# Changes to a minibinder against excinuclease ABC subunit C

The target was excinuclease ABC subunit C from Bacteroidota.

Target sequence: MFVAYIIRSQVDKSYYIGHSSDIHKRLEYHNLGLSKYTSKKIPWELVYIEIFQNKKEANHRELFLKKQRNRSFYTRLISTDSNQIHLIEREEF

Starting binder sequence: MKKELNILLYKEGDSFVLFYRGNDVPDLNVLKEKGKELKSVKKGDYSAGIIEFPLKDFEEVKKLIREIAKKNPDVKFIVLTLQ

Modelled complex:
């Protein structure tokens, strides 16, 4: 199982796009400051997930999303049915 | 605007992991004492950490999270649970 994902910085609301076979470890990686690309804008919130059966598809999706380089596109995409983030149980207190 | 504490819960073998991160994180000592803190980082006001618990304690830990949230009404707790 492979995932294309989008995280959003709580510092400046910028987006970062990636793919991973292990989304929880990837989220730890970004928020523990281990990535030179994302460490300056911690914390990062997971806002988009799209699940694929193979890495090639997830990578192609990641590259497509990166090529858009358009904040409005990502904001709209997050609100569409393609976003599978609802498969993750979420509670707010 | 409320401050936010983000918590991710996920299973790992016979354990589960609590990954927390946020700015001005409230006192989590009840969780840290009950579990085993595997890693933590602090950078300015930002804190993040990983605490491991036996899987049997999952519901008790969720109850503790809710209790901490009640004691910190100025903090919005966002809890994601991976199946």
């Amino acid at each position: 199982m492979f995932v294309a994902y989008i995280i959003r910085s709580q510092v400046d609301k910028s987006y970062y796009i990636g793919h991973s076979s292990d989304i929880h470890k990837r989220l730890e990686y970004h928020n523990l400051g281990l990535s030179k690309y994302t460490s300056k804008k911690i914390p990062w919130e997971l806002v988009y997930i799209e699940i694929f059966q193979n890495k090639k598809e997830a990578n192609h999706r990641e590259l497509f999303l990166k090529k858009q380089r358009n904040r409005s596109f990502y904001t709209r995409l997050i609100s569409t049915d393609s976003n599978q983030i609802h498969l993750i149980e979420r509670e707010e207190f | 605007m409320k401050k936010e504490l983000n918590i991710l819960l996920y299973k790992e073998g016979d354990s589960f992991v609590l990954f927390y991160r946020g700015n001005d994180v409230p006192d989590l000592n009840v969780l840290k004492e009950k579990g085993k803190e595997l890693k933590s980082v602090k950078k300015g006001d930002y804190s993040a950490g990983i605490i491991e618990f036996p899987l049997k304690d999952f519901e008790e830990v969720k109850k503790l999270i809710r209790e901490i949230a009640k004691k910190n009404p100025d903090v919005k707790f966002i809890v994601l649970t991976l199946q």

Nothing was measured at the bench; all structures and effects on binding were computed predictions.

## Round 1: p.Leu80Glu

For the p.Leu80Glu variant, predicted binding to the target deteriorated sharply from the starting design. Leu80, on the binder's fifth strand, had rested against target Ile88 and Arg90. With glutamate there, the binder could not be placed reliably. Although an acid might have paired with the arginine, the site apparently depended more on nonpolar packing. The starting design remained the running best.

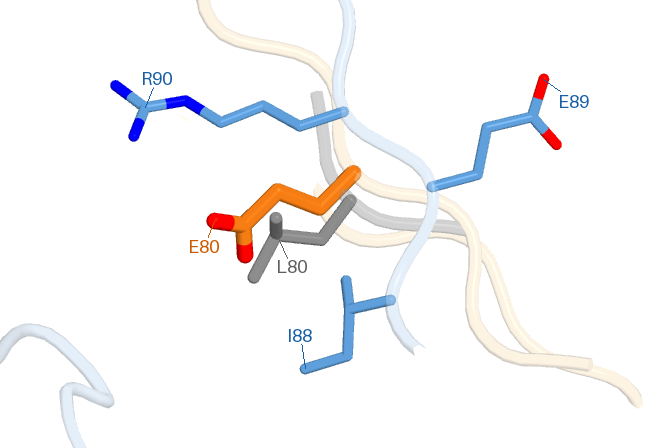
Close-up of p.Leu80Glu, with the old side chain in gray, the new one in orange, and target Ile88, Glu89 and Arg90 in blue. These views use one predicted model apiece and draw its polar contacts as dashes; some don't hold up in repeat predictions, and the text doesn't count them.

## Round 2: p.Asp27Ser

Compared with the running best, p.Asp27Ser was predicted to enhance affinity, and it was carried forward. Neither residue at this position in the binder's first helix made a lasting contact with the target, but the binder shifted. Binder Leu8 met target Glu28, and binder Phe19 met target Tyr29. Binder Tyr10 gained a hydrogen bond to target Asp22, while losing its packing against target His24 and its hydrogen bonds to Lys25 and Glu28. The benefit was presumably indirect, and these exchanges did not clearly explain it.

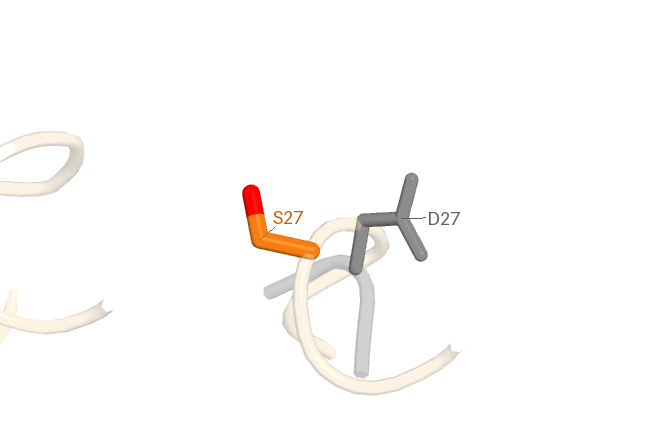
Close-up of p.Asp27Ser, with the earlier binder overlaid on the new pose and no target residue near enough to draw.

## Round 3: p.Arg21Asp

The p.Arg21Asp change was worth a look because it severely impaired predicted binding. Arg21, on the binder's second strand, had lain against target Glu28 and Asn31 and formed a salt bridge with the former, though it also sat near the like charge of target Arg90. Aspartate gave no trustworthy model of the complex and was discarded. It was probably too short to keep the packing, and may have repelled target Glu28.

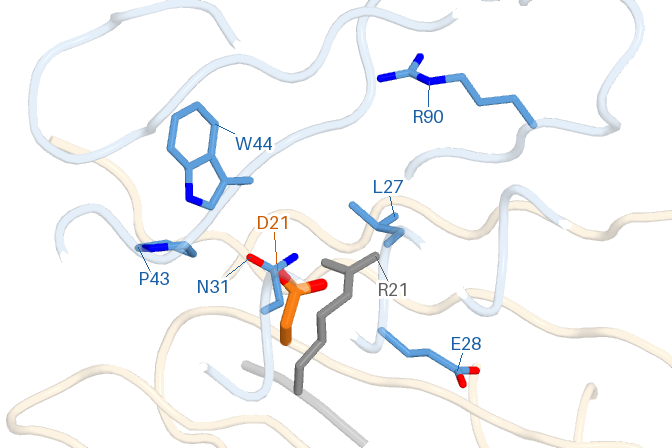
The p.Arg21Asp change beside target Leu27, Glu28, Asn31, Pro43, Trp44 and Arg90.

## Round 4: p.Arg66Glu

The p.Arg66Glu variant bound the target about as well as the running best, according to the prediction. Arginine and glutamate both leaned on target Phe93 from the binder's second helix. That contact survived a reversal of charge, which suggested that it relied on the nonpolar stem common to both side chains. The binder kept Arg66.

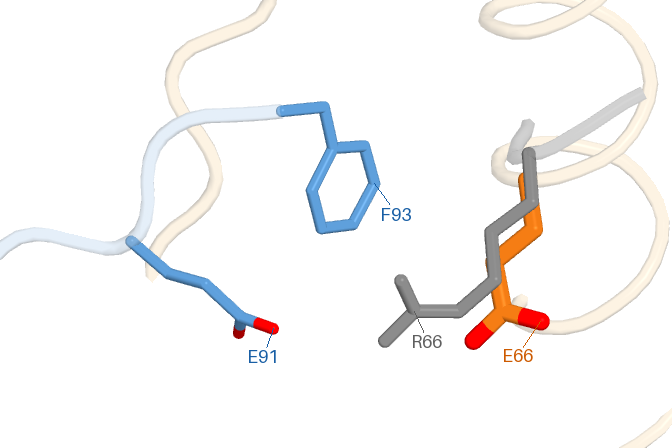
The p.Arg66Glu change beside target Glu91 and Phe93.

## Round 5: p.Tyr46Phe

The p.Tyr46Phe variant was one to drop, with far weaker predicted binding. Tyr46, on the binder's fourth strand, had hydrogen-bonded to the backbone of target Asn31 and packed against target Asn31, Ile42 and Pro43. With phenylalanine, no dependable binding arrangement emerged. The two residues differ only by a hydroxyl, so its hydrogen bond was probably an important anchor.

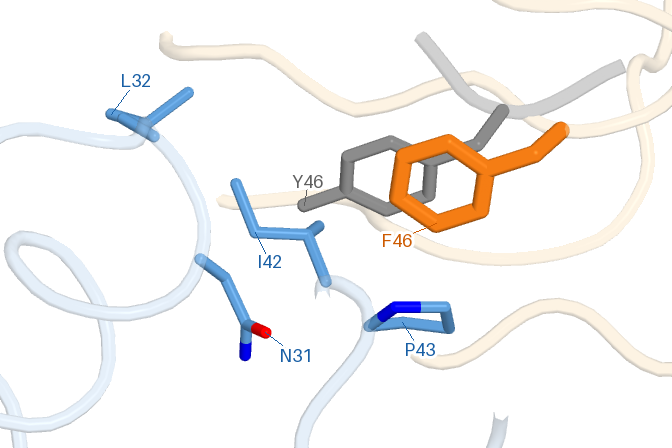
The p.Tyr46Phe change beside target Asn31, Leu32, Ile42 and Pro43.

## Round 6: p.Asn23Pro

With p.Asn23Pro, predicted affinity improved over the running best, and the change was kept alongside p.Asp27Ser. Neither residue engaged the target steadily from this spot on the binder's second strand. Elsewhere, binder Ile78 gained packing against target Glu92, binder Lys76 lost its salt bridge to that residue, and binder Ala69 and Phe77 stopped packing against target Phe93. The contacts did not account for the gain. Proline restricts the backbone and may have steadied the binder's local shape.

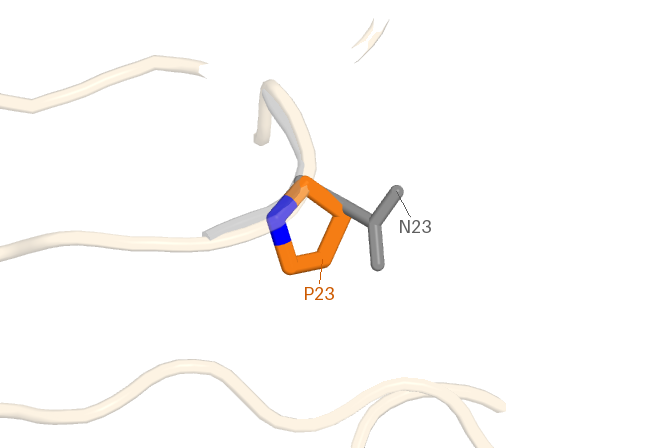
Close-up of p.Asn23Pro, with no target residue within drawing range.

## Round 7: p.Arg21Trp

For the p.Arg21Trp variant, modelled binding improved greatly, making it the running best. Binder Arg21 had touched target Asn31 and formed a salt bridge with target Glu28. Tryptophan gave up that bridge, but packed against target Asn31 and Pro43 and hydrogen-bonded to target Asn31 and the backbone of Trp44.

The binder also moved. Its Glu4 and Asn6 gained hydrogen bonds to target Gln10, although Glu4 approached the like charge of target Glu45. Binder Leu8 left target Glu28, and binder Tyr10 left target Asp22. The indole, a broad ring system with a hydrogen-bond donor, probably spanned the space between the target's helix and its Pro43 segment better than arginine or aspartate could.

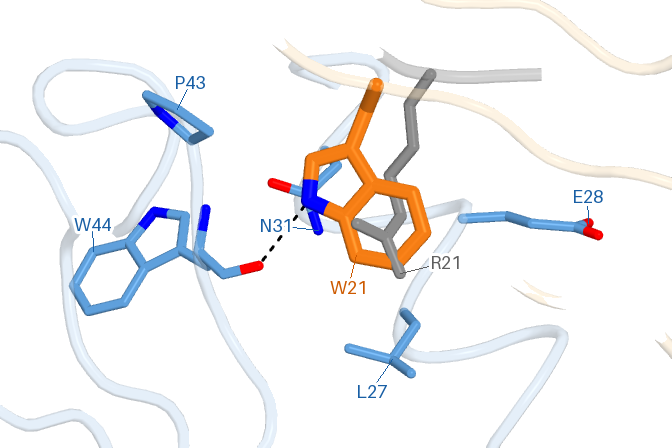
The p.Arg21Trp change beside target Leu27, Glu28, Asn31, Pro43 and Trp44.

## Round 8: p.Phe19Ser

Compared with the running best, p.Phe19Ser was predicted to reduce affinity greatly and was rejected. Phe19, on the binder's second strand, had covered Glu28, Asn31 and Leu32 of the target helix. Serine reached only target Glu28, which it touched and hydrogen-bonded, and binder Tyr10 lost its hydrogen bond to target Lys25. A new polar bond seemed a poor substitute for the surface buried by the ring.

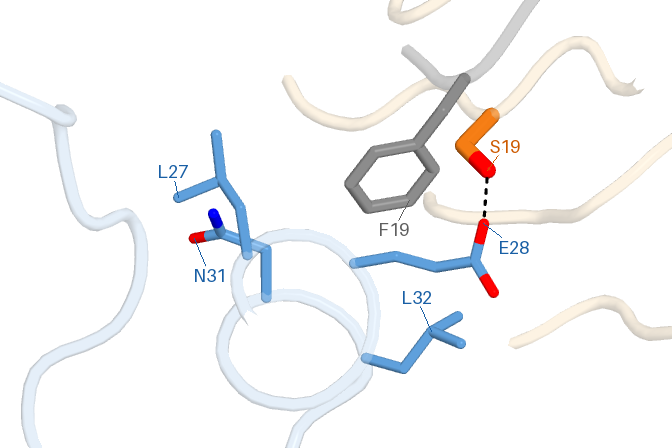
The p.Phe19Ser change beside target Leu27, Glu28, Asn31 and Leu32.

## Round 9: p.Asp24Glu

The p.Asp24Glu change was worth a look because it hardly moved predicted binding. The position lay in a binder loop, where neither acid held a contact with the target, so the extra length probably had little to act on. A hydrogen bond appeared between binder Gln83 and target Glu89 without evident benefit, and the binder kept Asp24.

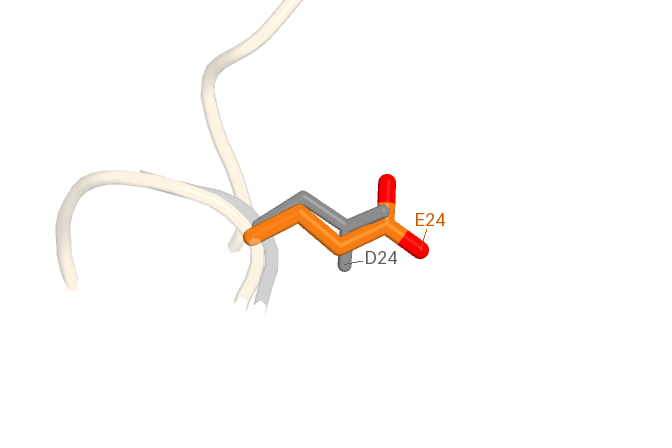
Close-up of p.Asp24Glu, with no target residue close enough to show.

## Round 10: p.Tyr10Arg

The p.Tyr10Arg variant bound the target worse in the prediction and was set aside. Tyr10, on the binder's first strand, had packed against target His24 and Glu28 and hydrogen-bonded to target Lys25 and Glu28. Arginine stayed against target His24, hydrogen-bonded to it and formed a salt bridge with target Glu28. However, binder Glu12 lost its salt bridge to target Lys25. The new bonds apparently did not repay the loss of the ring and that neighbouring pair.

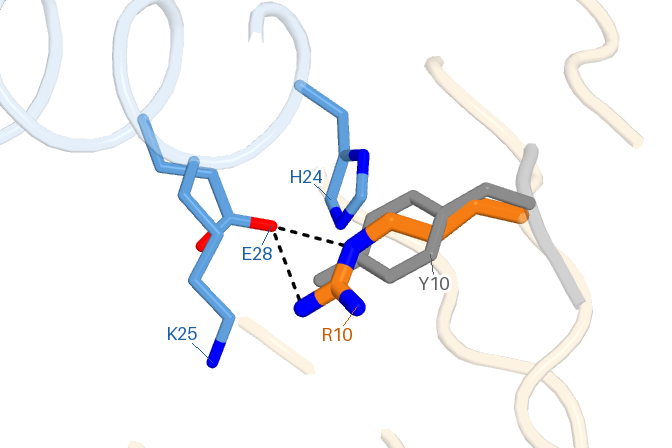
The p.Tyr10Arg change beside target His24, Lys25 and Glu28.

## Round 11: p.Tyr10Lys

The p.Tyr10Lys variant was dropped, as its computed binding was far worse. Lysine still touched target His24 and formed a salt bridge with target Asp22, but it abandoned tyrosine's contacts with target Lys25 and Glu28. The bridge from binder Glu12 to target Lys25 broke again, and new packing against target His24 and Leu27 elsewhere did not compensate. Letting go of target Glu28 may have contributed to lysine faring worse than arginine.

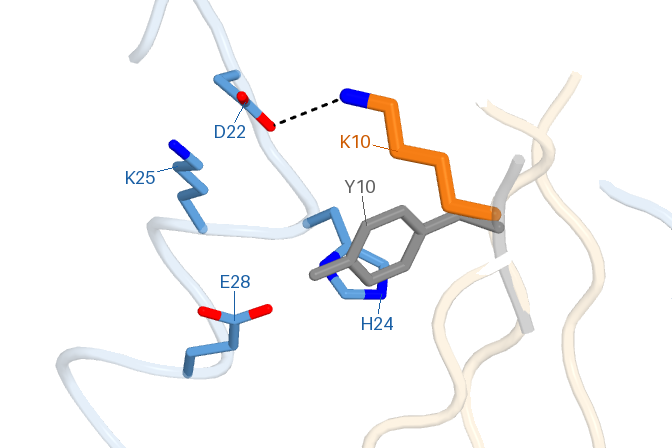
The p.Tyr10Lys change beside target Asp22, His24, Lys25 and Glu28.

## Round 12: p.Val79His

With p.Val79His, predicted affinity diminished steeply versus the running best, so valine stayed. On the binder's fifth strand, both residues paired backbone to backbone with target Glu91 and rested against target Phe93, leaving the loss unexplained by local contacts. Farther away, binder Glu4 and Asn6 lost their hydrogen bonds to target Gln10, and Glu4 paired with target Arg90. A larger, more polar side chain may have disturbed a strand that suited the branched valine.

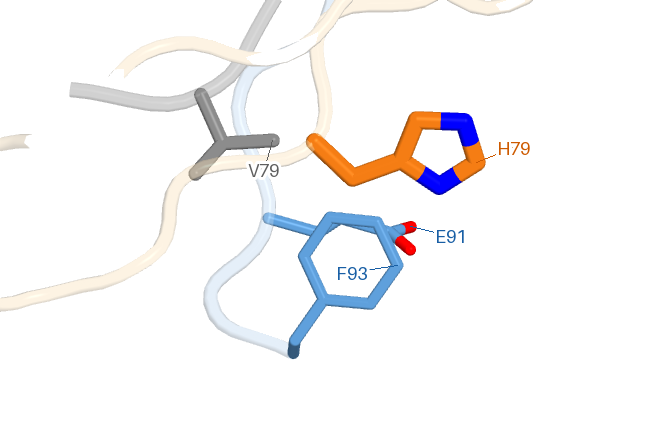
The p.Val79His change beside target Glu91 and Phe93.

## Round 13: p.Phe19Trp

For the p.Phe19Trp variant, expected binding deteriorated severely, and the change was not kept. Binder Phe19 had fitted against target Glu28, Asn31 and Leu32, whereas tryptophan left the binder without a convincing placement. Aromatic character alone was evidently not enough. Together with the serine result, this suggested a site with a narrow tolerance for size.

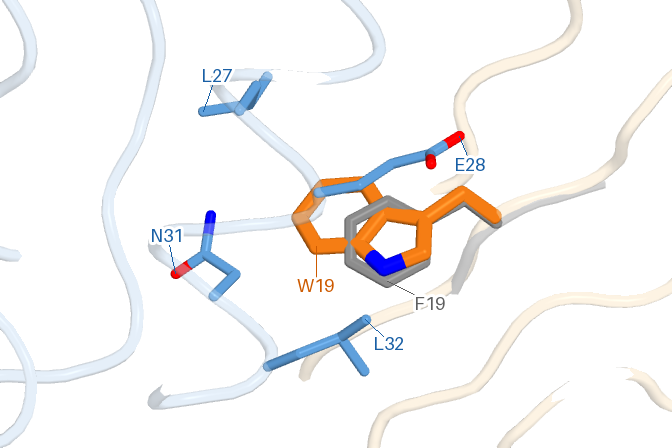
The p.Phe19Trp change beside target Leu27, Glu28, Asn31 and Leu32.

## Round 14: p.Phe77Trp

Compared with the running best, p.Phe77Trp was predicted to roughly preserve affinity. Either ring, on the binder's fifth strand, lay against target Phe93, and the backbone hydrogen bond to that residue persisted. Binder Phe19 gained contact with target Leu27, while binder Tyr10 and Glu12 lost their bonds to target Lys25. There seemed to be room for a larger ring but no advantage to it, and the binder kept Phe77.

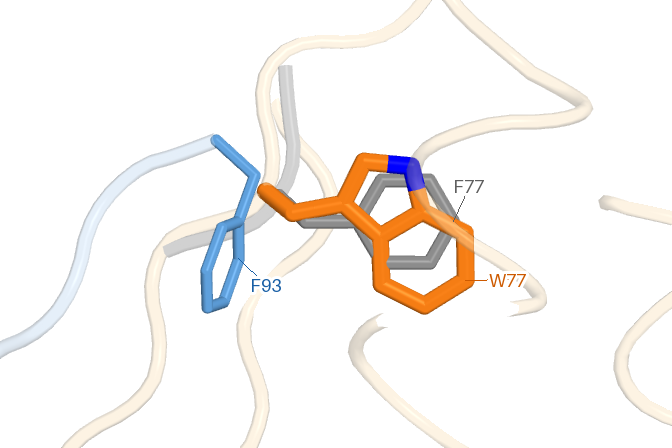
The p.Phe77Trp change beside target Phe93.

## Round 15: p.Phe19Asn

The p.Phe19Asn change was worth a look because it greatly impaired modelled binding. Asparagine retained phenylalanine's packing against target Glu28 but, like serine, missed target Asn31 and Leu32. Binder Tyr10 again lost its hydrogen bond to target Lys25. This strengthened the inference that small polar residues could not cover this face of the target helix, and the change was rejected.

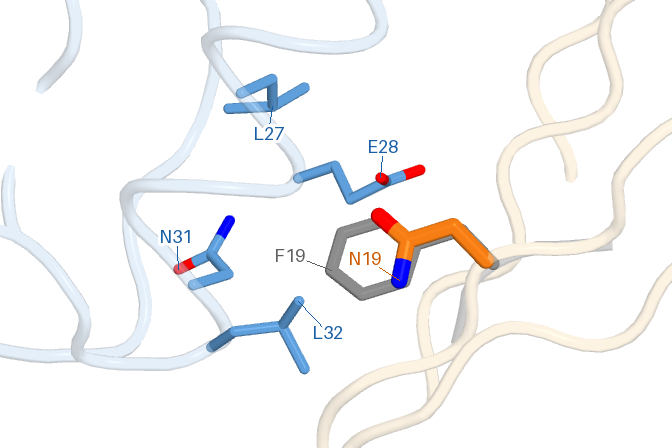
The p.Phe19Asn change beside target Leu27, Glu28, Asn31 and Leu32.

## Round 16: p.Phe77Leu

The p.Phe77Leu variant was predicted to bind about as well as the running best. Leucine maintained both the backbone hydrogen bond and the packing that phenylalanine had made with target Phe93. Since tryptophan had done the same, this binder position appeared to accept hydrophobic side chains of varied size, with or without a ring. The change was not adopted.

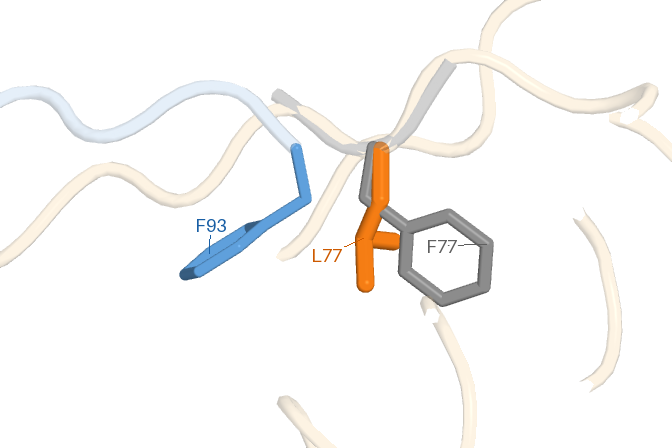
The p.Phe77Leu change beside target Phe93.

## Round 17: p.Lys39Glu

The p.Lys39Glu variant brought no real gain or loss in predicted binding. Lys39, on the binder's third strand, had touched target Leu32, whereas glutamate made no persistent contact. Binder Phe19 meanwhile picked up target Leu27. The lysine's contact was probably peripheral, and the running best stayed as it was.

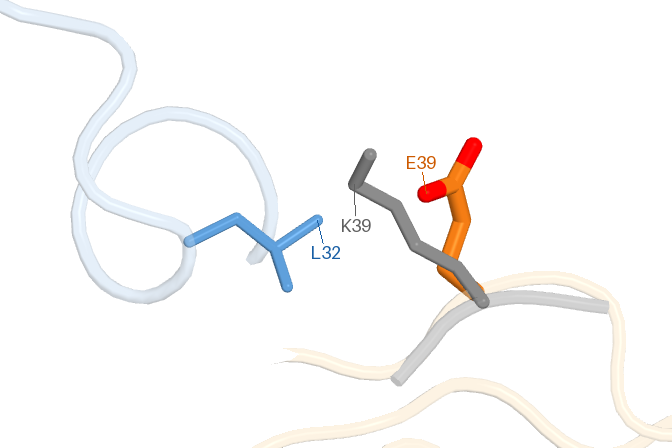
The p.Lys39Glu change beside target Leu32.

## Round 18: p.Tyr10Ser

With p.Tyr10Ser, computed affinity diminished versus the running best, and tyrosine was retained. Serine still touched target His24 but lost the contacts with target Lys25 and Glu28. As with arginine and lysine, the salt bridge from binder Glu12 to target Lys25 disappeared, suggesting that tyrosine helped organize that pair. Serine cost less than lysine although both lost target Glu28, so that contact alone could not explain their order.

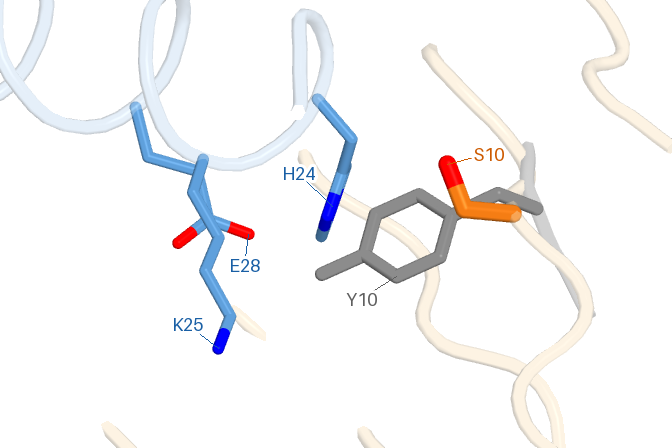
The p.Tyr10Ser change beside target His24, Lys25 and Glu28.

## Final design: p.Arg21Trp/p.Asn23Pro/p.Asp27Ser

The best design overall carried p.Arg21Trp/p.Asn23Pro/p.Asp27Ser. It was predicted to bind far better than the starting design, and its interface was modelled with confidence.

Final binder sequence: MKKELNILLYKEGDSFVLFYWGPDVPSLNVLKEKGKELKSVKKGDYSAGIIEFPLKDFEEVKKLIREIAKKNPDVKFIVLTLQ

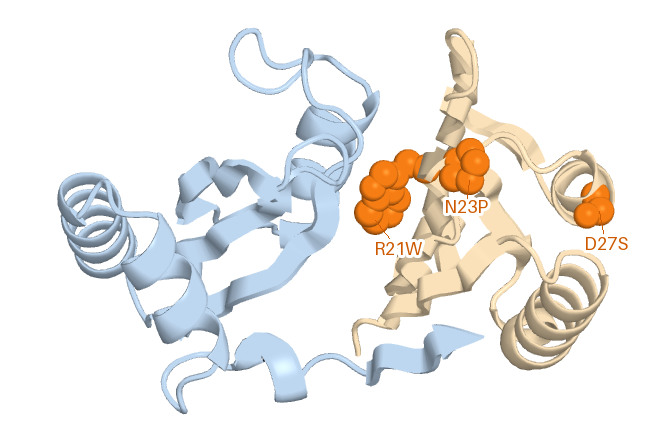
The whole final complex, with the target in pale blue, the binder in pale orange and the side chains that differ from the start as orange spheres.

## What the predictions favored

Around the target helix and the nearby Ile42 to Trp44 segment, the predictions favored a specific aromatic residue at each key binder position. Tyr10 combined packing with hydrogen bonds, Phe19 covered the helix face, Trp21 linked target Asn31 to Pro43 and Trp44, and Tyr46 offered its hydroxyl to the target backbone. Substitutions to avoid were arginine, lysine or serine at 10, small polar residues or tryptophan at 19, aspartate at 21 and phenylalanine at 46.

Along target Glu89 to Phe93, the predictions favored backbone pairing with the binder's fifth strand, supported by nonpolar side chains. Binder Val79 and Leu80 were strongly preferred to histidine and glutamate respectively, while position 77 accepted phenylalanine, tryptophan or leucine.

Glutamate at binder positions 24, 39 or 66 made little difference. Binder Pro23 and Ser27 each improved predicted binding without steadily touching the target, so the favored design paired its aromatic and strand contacts with changes outside the interface.